The target was a metal-sensitive transcriptional repressor from the Bacteroidota/Chlorobiota group: MIPKDLTKDIKTRLQSIKGQVEGLIKMLDEGKDPEKILLQFKAAQKGLDKAHYLLLDEAYRKALAIKISETVEACPGIVVTKTA

The starting binder was an antibody Fv, made of a heavy and a light variable domain: VH: EVKLHQSGAELVNPGASVKISCKAPGYSSSFRSAEWVKQRPGHGLEWIGEILPRPRDPNYNEKFKDKATFTADTSSNTAYMQLSSLTSDDSAVYYCAKRVLAYWGQGTTVTVSS VL: DIELTQSPSSMYASLGERVTITCKASQDIFDNLNWFQQKPGKSPKTLIYHADNLDDGVPSRFSGSGSGQDYSLIISSLEFEDMGIYYCLQYFVMDATFGGGTKLELK

Co-folded model of the target and the binder:
Amino acid sequence: MIPKDLTKDIKTRLQSIKGQVEGLIKMLDEGKDPEKILLQFKAAQKGLDKAHYLLLDEAYRKALAIKISETVEACPGIVVTKTA
Amino acid sequence: EVKLHQSGAELVNPGASVKISCKAPGYSSSFRSAEWVKQRPGHGLEWIGEILPRPRDPNYNEKFKDKATFTADTSSNTAYMQLSSLTSDDSAVYYCAKRVLAYWGQGTTVTVSS
Amino acid sequence: DIELTQSPSSMYASLGERVTITCKASQDIFDNLNWFQQKPGKSPKTLIYHADNLDDGVPSRFSGSGSGQDYSLIISSLEFEDMGIYYCLQYFVMDATFGGGTKLELK
Repeated sequence: MIPKDLTKDIKTRLQSIKGQVEGLIKMLDEGKDPEKILLQFKAAQKGLDKAHYLLLDEAYRKALAIKISETVEACPGIVVTKTA
Repeated sequence: EVKLHQSGAELVNPGASVKISCKAPGYSSSFRSAEWVKQRPGHGLEWIGEILPRPRDPNYNEKFKDKATFTADTSSNTAYMQLSSLTSDDSAVYYCAKRVLAYWGQGTTVTVSS
Repeated sequence: DIELTQSPSSMYASLGERVTITCKASQDIFDNLNWFQQKPGKSPKTLIYHADNLDDGVPSRFSGSGSGQDYSLIISSLEFEDMGIYYCLQYFVMDATFGGGTKLELK
């Protein structure tokens, strides 16, 4: 389960990327300079990488939390300090 | 509702540097990105840039690329912006925020004396 | 470079009045536009994201509309607490930019 604020962040980045892809299609249809199309293409790729990283980071945080919980249950006497 | 807490006001000499911090509560997992915004009196809002602390990939507004440097400490849920070579034009309130959420810091006033 | 032109730069309105603030982009930004409110002495607050989505906790009298290059923020019935400055922001390109702001004052 993804937190609501993270979901909003990722969706906003994906919506920006969607607009950038629509813009690329429009540039191709209008026969724009290939160099300008490549710059826009690079911008979309970079944005997607950032959105991907945000989701990947959440997956790692959840996986780590599950492993800590399993260790605490399996090892009586372990004191786990939850801090920032 | 997570509140972002910024470091206090700064009074600095021209040519100096200042480092502003922006912290989310330690028990919160929400601080995965930080945006920075400048507001001078009468000049509205200017987007400075953003950073994702991991993989530490900052994006700067071209206007600020030689003025601002973003860093972050993921262990403390803290993002930083350093402003260098300060002039009177850098006197402003600086905010940290998340772009699409109502999570704005309280602002940090920087006053460059002279 | 994407410019956002807000209109009007300032305005007076009466309580209960319908208020419309516009933001015109220099190119198509494909609904990648947010609206913010800044009350006097306060930090900005997000109102609308992605052209027409109301942020959590924002009163329903606020709405957003538009597409392409032309976007609007609408207050259906003005309240005293709505005084302040309203900004649009485009995030279609890496270098996000704010509009110049619209100062809303009560008559």

Binder residues carry the prefix H: or L: for their chain, and target residues have none. Numbering runs sequentially along each chain, not by an antibody scheme. All structures and binding changes described here were computed, not measured in the lab.

The site was largely helical and rich in charge. In the starting model, the heavy chain made salt bridges to D5, R13, K50, D57 and E58 and lay against Y53 and L54. The light chain paired with the charge of K8 and covered the stretch from T12 to G23, where the glycines G19 and G23 left the helix backbone open to close approach. Each variant was made from the best design so far, called the parent, and compared with it.

Introducing L:F92Y and L:V93H into CDR-L3 raised the binder's predicted affinity. The tyrosine kept the phenylalanine's packing against G19 and Q20 and its backbone hydrogen bond to Q20, and added a hydrogen bond to Q40 and a backbone one to S16. L:H93, like the valine before it, only grazed Q20. Elsewhere, L:M94 left K46, and H:R99 came up against R13. A hydroxyl able to reach Q40 was a plausible source of the gain, though neither mutation was tested alone. Both were carried forward.

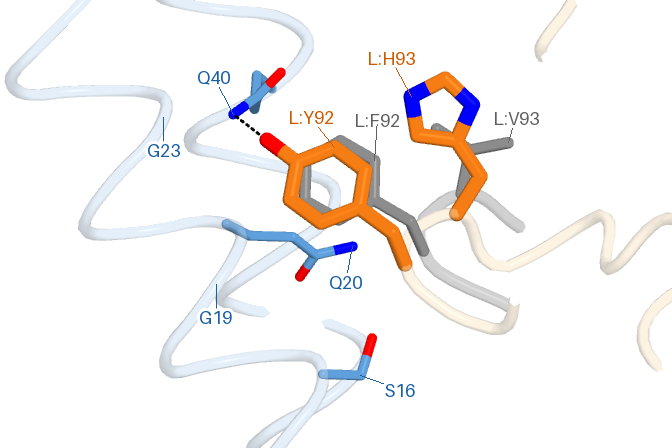
L:F92Y and L:V93H beside S16, G19, Q20 and Q40, with old side chains in gray, new ones in orange and target residues in blue. Only one of the repeated predictions is pictured each time, with dashes for its possible hydrogen bonds; the discussion ignores those that don't recur across predictions.

The variant with H:Y103K and L:F30L was compared with the new parent, and its predicted binding was judged far worse. In the parent, H:Y103 in CDR-H3 had rested on D5 and hydrogen-bonded to it, while L:F30 in CDR-L1 had covered G19, E22 and G23. The variant could not be placed reliably on the target, so there were no new contacts to read. Losing aromatic rings at separate parts of the site may have been too costly, but the share of each was unknown. The parent was kept.

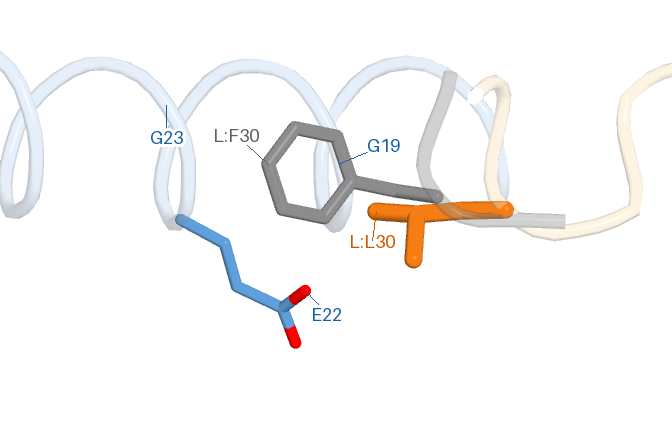
L:F30L with target residues G19, E22 and G23.

When H:R99A was assessed, the binder was predicted to outperform the parent. This CDR-H3 arginine had touched D9 but also pressed against R13, putting positive charge beside positive charge. Alanine kept the D9 contact without that conflict, and H:V100 now lay against R13. H:R32 gained a salt bridge to D57, and H:E50 replaced H:D57 as the charge partner of K50. Relief from repulsion and crowding was the likely explanation, and the mutation was retained.

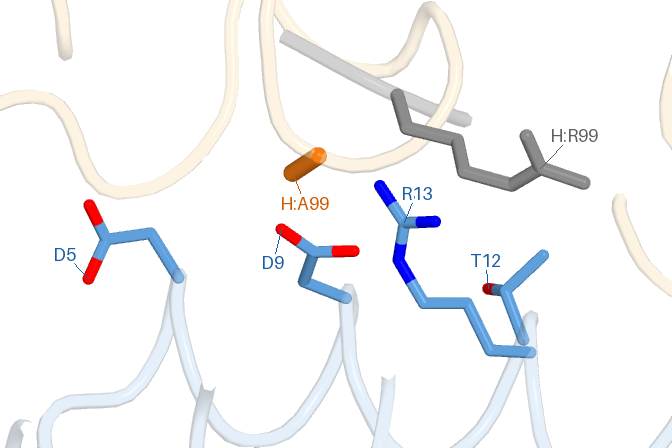
H:R99A with target residues D5, D9, T12 and R13.

Upon H:R32D, the complex was predicted to form less readily. The arginine, in CDR-H1, had bridged to D57 and E58 and leaned on L6 and R61, whereas aspartate held no lasting contact. The H:K98 salt bridge to D5 and the packing of H:L52 on L54 also went, although H:S28 gained a hydrogen bond to D5. H:R32 had sat near a like charge, R61, but its acidic partners apparently mattered more, and they would be expected to repel an aspartate. The mutation was dropped.

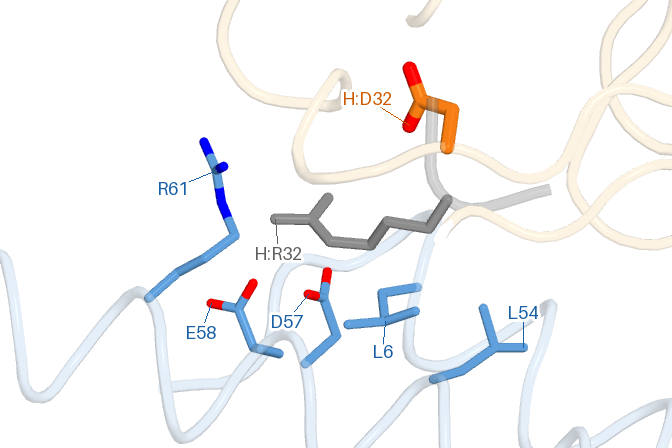
H:R32D with target residues L6, L54, D57, E58 and R61.

Taken on its own, H:A99V appeared to disfavor binding in the model. Valine touched D5 and K8 as well as D9, H:D57 returned to K50, and H:Y103 hydrogen-bonded to D5. However, H:V100 came off R13, and L:Y92 lost its hydrogen bond to Q40. Since alanine had now done better than both arginine and valine, the position seemed to suit a small side chain, with extra bulk perhaps shifting useful contacts elsewhere. Alanine stayed.

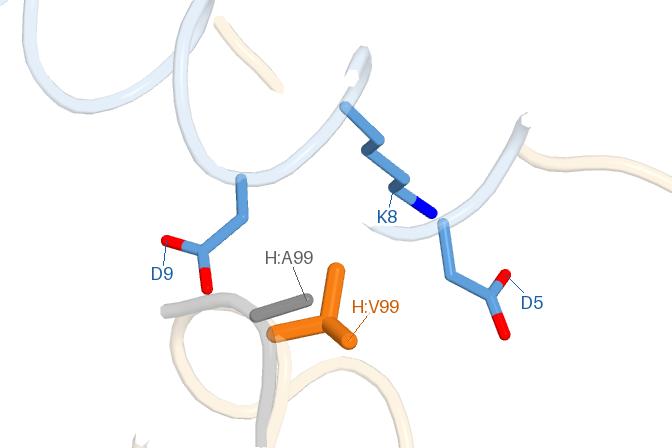
H:A99V with target residues D5, K8 and D9.

Introducing L:F30Y left the predicted affinity about where it was. Tyrosine covered G19, E22 and G23 just as phenylalanine had, while the nearby salt bridge from L:D28 to K26 was lost. A flat ring can lie close to a helix where glycines leave room, and either ring seemed to serve. The hydroxyl found no partner, and the parent remained unchanged.

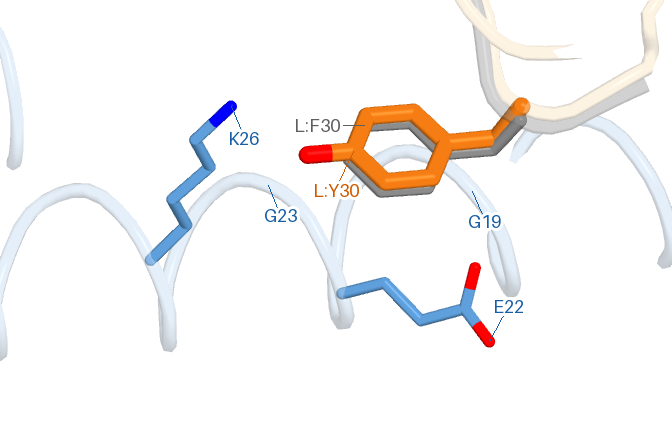
L:F30Y with target residues G19, E22, G23 and K26.

The H:Y27W variant was weighed against the parent, and its computed binding was judged equivalent. Neither tyrosine nor tryptophan made a consistent contact from this CDR-H1 position, and the rest of the interface was undisturbed. The larger ring presumably had nothing to engage. It was not adopted.

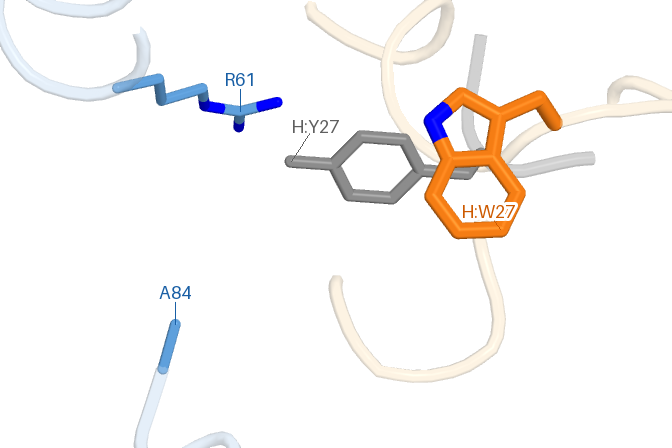
H:Y27W with target residues R61 and A84.

Assessed with H:S30Q and L:F30Y, the binder performed like the parent in the prediction. In CDR-H1, glutamine preserved the serine's hydrogen bond to R61 and, being longer, also lay against that residue. L:Y30 again occupied the glycine patch. The salt bridges from H:R32 to D57 and from L:D28 to K26 were lost. As L:F30Y alone had been neutral, the added packing on R61 seemed to bring little net benefit. Neither mutation was kept.

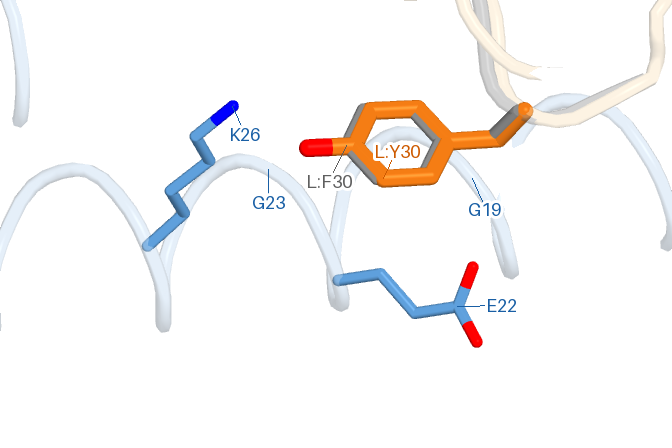
L:F30Y shown against target residues G19, E22, G23 and K26.

Upon H:P55K, the modelled complex formed more readily. Proline in CDR-H2 had simply rested against Y53. Lysine did so too and added a backbone hydrogen bond to it, while H:R32 gave up its bridge to D57. The new positive charge made no salt bridge, so the benefit may have come from the main chain: proline restricts backbone shape and lacks an amide hydrogen, and replacing it lifts both limits. This variant became the parent.

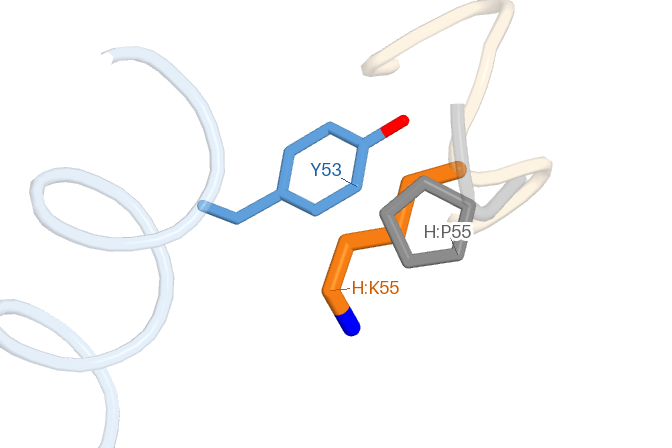
H:P55K with target residue Y53.

Taken together, H:R54S and L:F30L appeared to disfavor binding strongly in the model. Serine in CDR-H2 kept the backbone hydrogen bond to Y53, packed against that residue, and replaced the arginine's like-charge approach to R61 with a hydrogen bond. It lost the salt bridge to D57, however. Leucine reached only E22, leaving G19 and G23 uncovered. Both variants containing L:F30L had fared very poorly, suggesting that a branched side chain could not stand in for the flat ring, although each had a second mutation that could have been responsible. The pair was discarded.

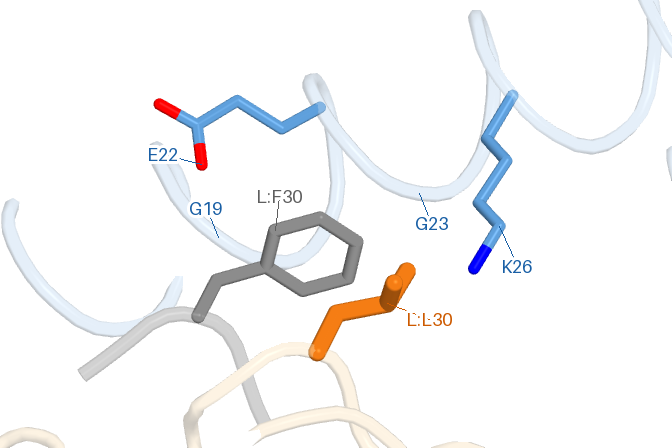
L:F30L with target residues G19, E22, G23 and K26.

Introducing H:R54W and L:Y92S sharply lowered the predicted affinity. Tryptophan kept the backbone bond to Y53 and spread over Y53, D57, R61 and A84, but it could not form a salt bridge to D57. Serine only brushed Q20, giving up the tyrosine's packing and its hydrogen bonds to S16, Q20 and Q40. New packing by H:R32, L:N32 and L:M94 did not compensate. Stripping the CDR-L3 contacts was a plausible cause, but so was removing H:R54, now a feature of two large declines. The parent stood.

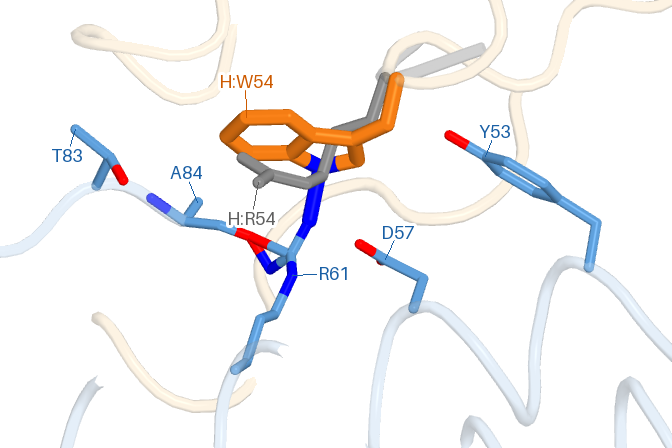
H:R54W with target residues Y53, D57, R61 and A84.

The variant carrying H:V100S and L:F30Y was set against the parent, and its predicted binding was judged about equal. Valine in CDR-H3 had lain against T12 and R13. Serine kept T12, let go of R13 and hydrogen-bonded to D9, while L:Y30 made the usual ring contacts. H:R54 gained packing on D57, and H:A99 on D5. Trading some nonpolar contact for a hydrogen bond seemed roughly even here, and neither mutation was carried forward.

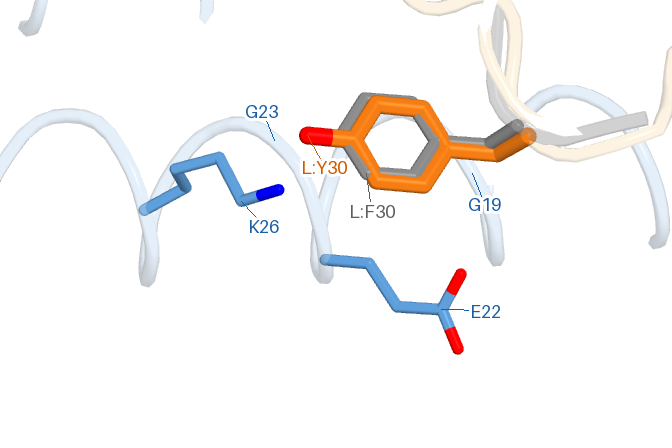
L:F30Y beside target residues G19, E22, G23 and K26.

When H:S33A and L:Y91I were assessed, the binder was predicted to perform much like the parent. Alanine in CDR-H1 lost the serine's hydrogen bond to D9 and only skimmed D9 and R13. Isoleucine in CDR-L3 lost the tyrosine's packing on T12 and S16 but kept the backbone hydrogen bond to S16. H:R54 lost its backbone bond to Y53 and settled against D57, and H:R32 against R61. Either the lost contacts were modest or the new packing offset them. The parent was retained.

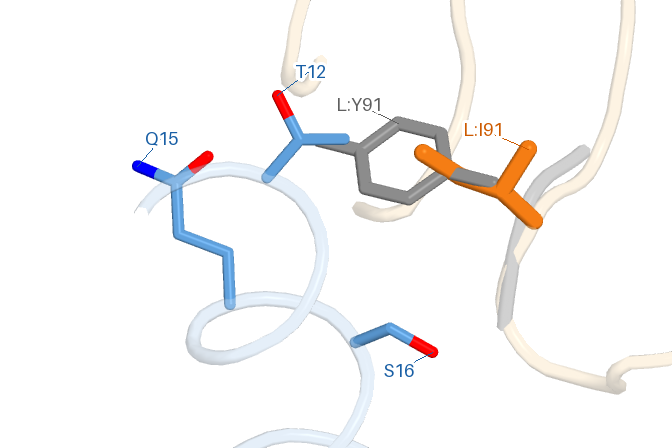
L:Y91I with target residues T12, Q15 and S16.

Upon H:A102F and L:Y91L, the complex was predicted to form more readily. Phenylalanine in CDR-H3 lay against K8 as alanine had, but offered a broader surface to the lysine's long hydrocarbon stem. Leucine, like isoleucine, kept only the backbone hydrogen bond to S16. Around them, H:R32 gained a salt bridge to D5, H:V100 reached D9, and L:N32 hydrogen-bonded to the backbone of Q15. Fuller packing on K8, a closer fit without the tyrosine, or both could have accounted for the gain. Both mutations were kept.

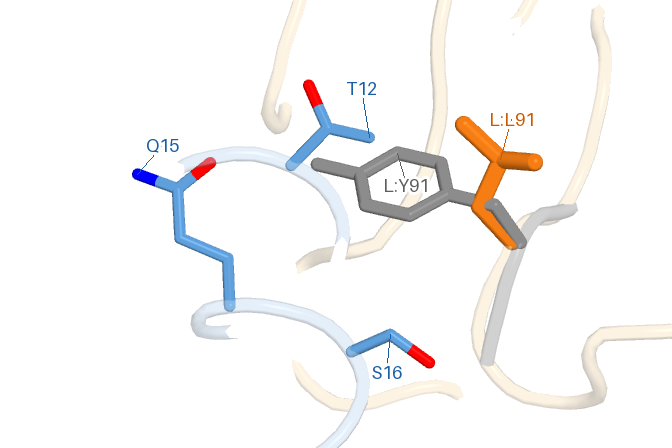
L:Y91L with target residues T12, Q15 and S16.

Taken on its own in this new parent, L:F30Y again appeared neutral for predicted binding. The ring still covered G19, E22 and G23, and the L:D28 salt bridge to K26 was lost once more. The changes elsewhere had apparently created no use for the hydroxyl, and phenylalanine stayed.

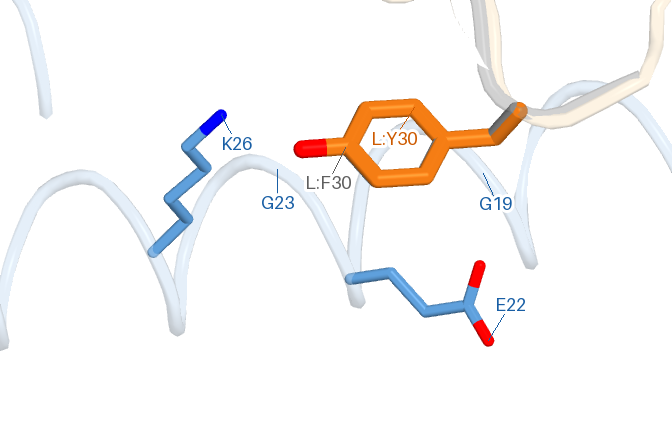
L:F30Y alongside target residues G19, E22, G23 and K26.

The best design combined H:P55K, H:R99A, H:A102F, L:Y91L, L:F92Y and L:V93H. It had a confidently modelled interface and was predicted to bind far better than the starting binder.

Its sequence was: VH: EVKLHQSGAELVNPGASVKISCKAPGYSSSFRSAEWVKQRPGHGLEWIGEILPRKRDPNYNEKFKDKATFTADTSSNTAYMQLSSLTSDDSAVYYCAKAVLFYWGQGTTVTVSS VL: DIELTQSPSSMYASLGERVTITCKASQDIFDNLNWFQQKPGKSPKTLIYHADNLDDGVPSRFSGSGSGQDYSLIISSLEFEDMGIYYCLQLYHMDATFGGGTKLELK

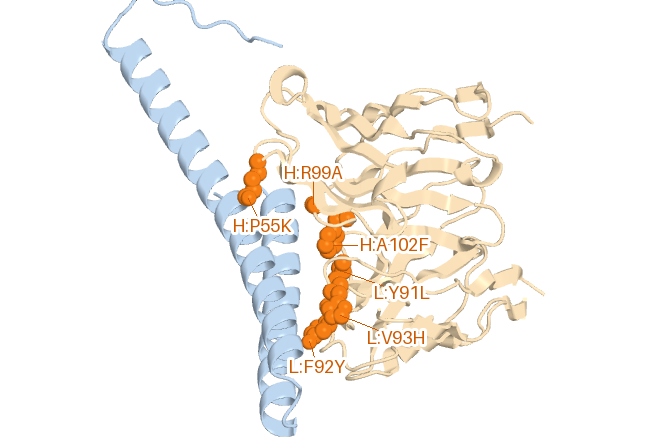
The whole final complex, with the target in pale blue, the binder in pale orange and side chains that differ from the start as orange spheres.

For this target, the predictions favored aromatic rings on the glycine-bearing helix face: phenylalanine or tyrosine at L:30 over G19 and G23, and tyrosine at L:92, which also reached Q40. L:91 kept its backbone hydrogen bond to S16 without a ring, and leucine there did well in company with phenylalanine at H:102, against K8. The heavy chain did best with a small, uncharged alanine at H:99 and with lysine in place of proline at H:55, beside Y53.

Around these positions, the favored design matched the target's charges. H:R32, H:R54 and H:K98 faced the acidic D5, D57 and E58, while H:E50 paired with R13 and K50, and L:D55 and L:D56 with K8. The substitutions tried at H:27, H:30, H:33 and H:100 were tolerated without evident gain. The predictions argued against an acid at H:32 and against bulk or positive charge at H:99. On the less certain evidence of paired mutations, they also argued against giving up H:R54 or the rings at L:30, L:92 and H:103.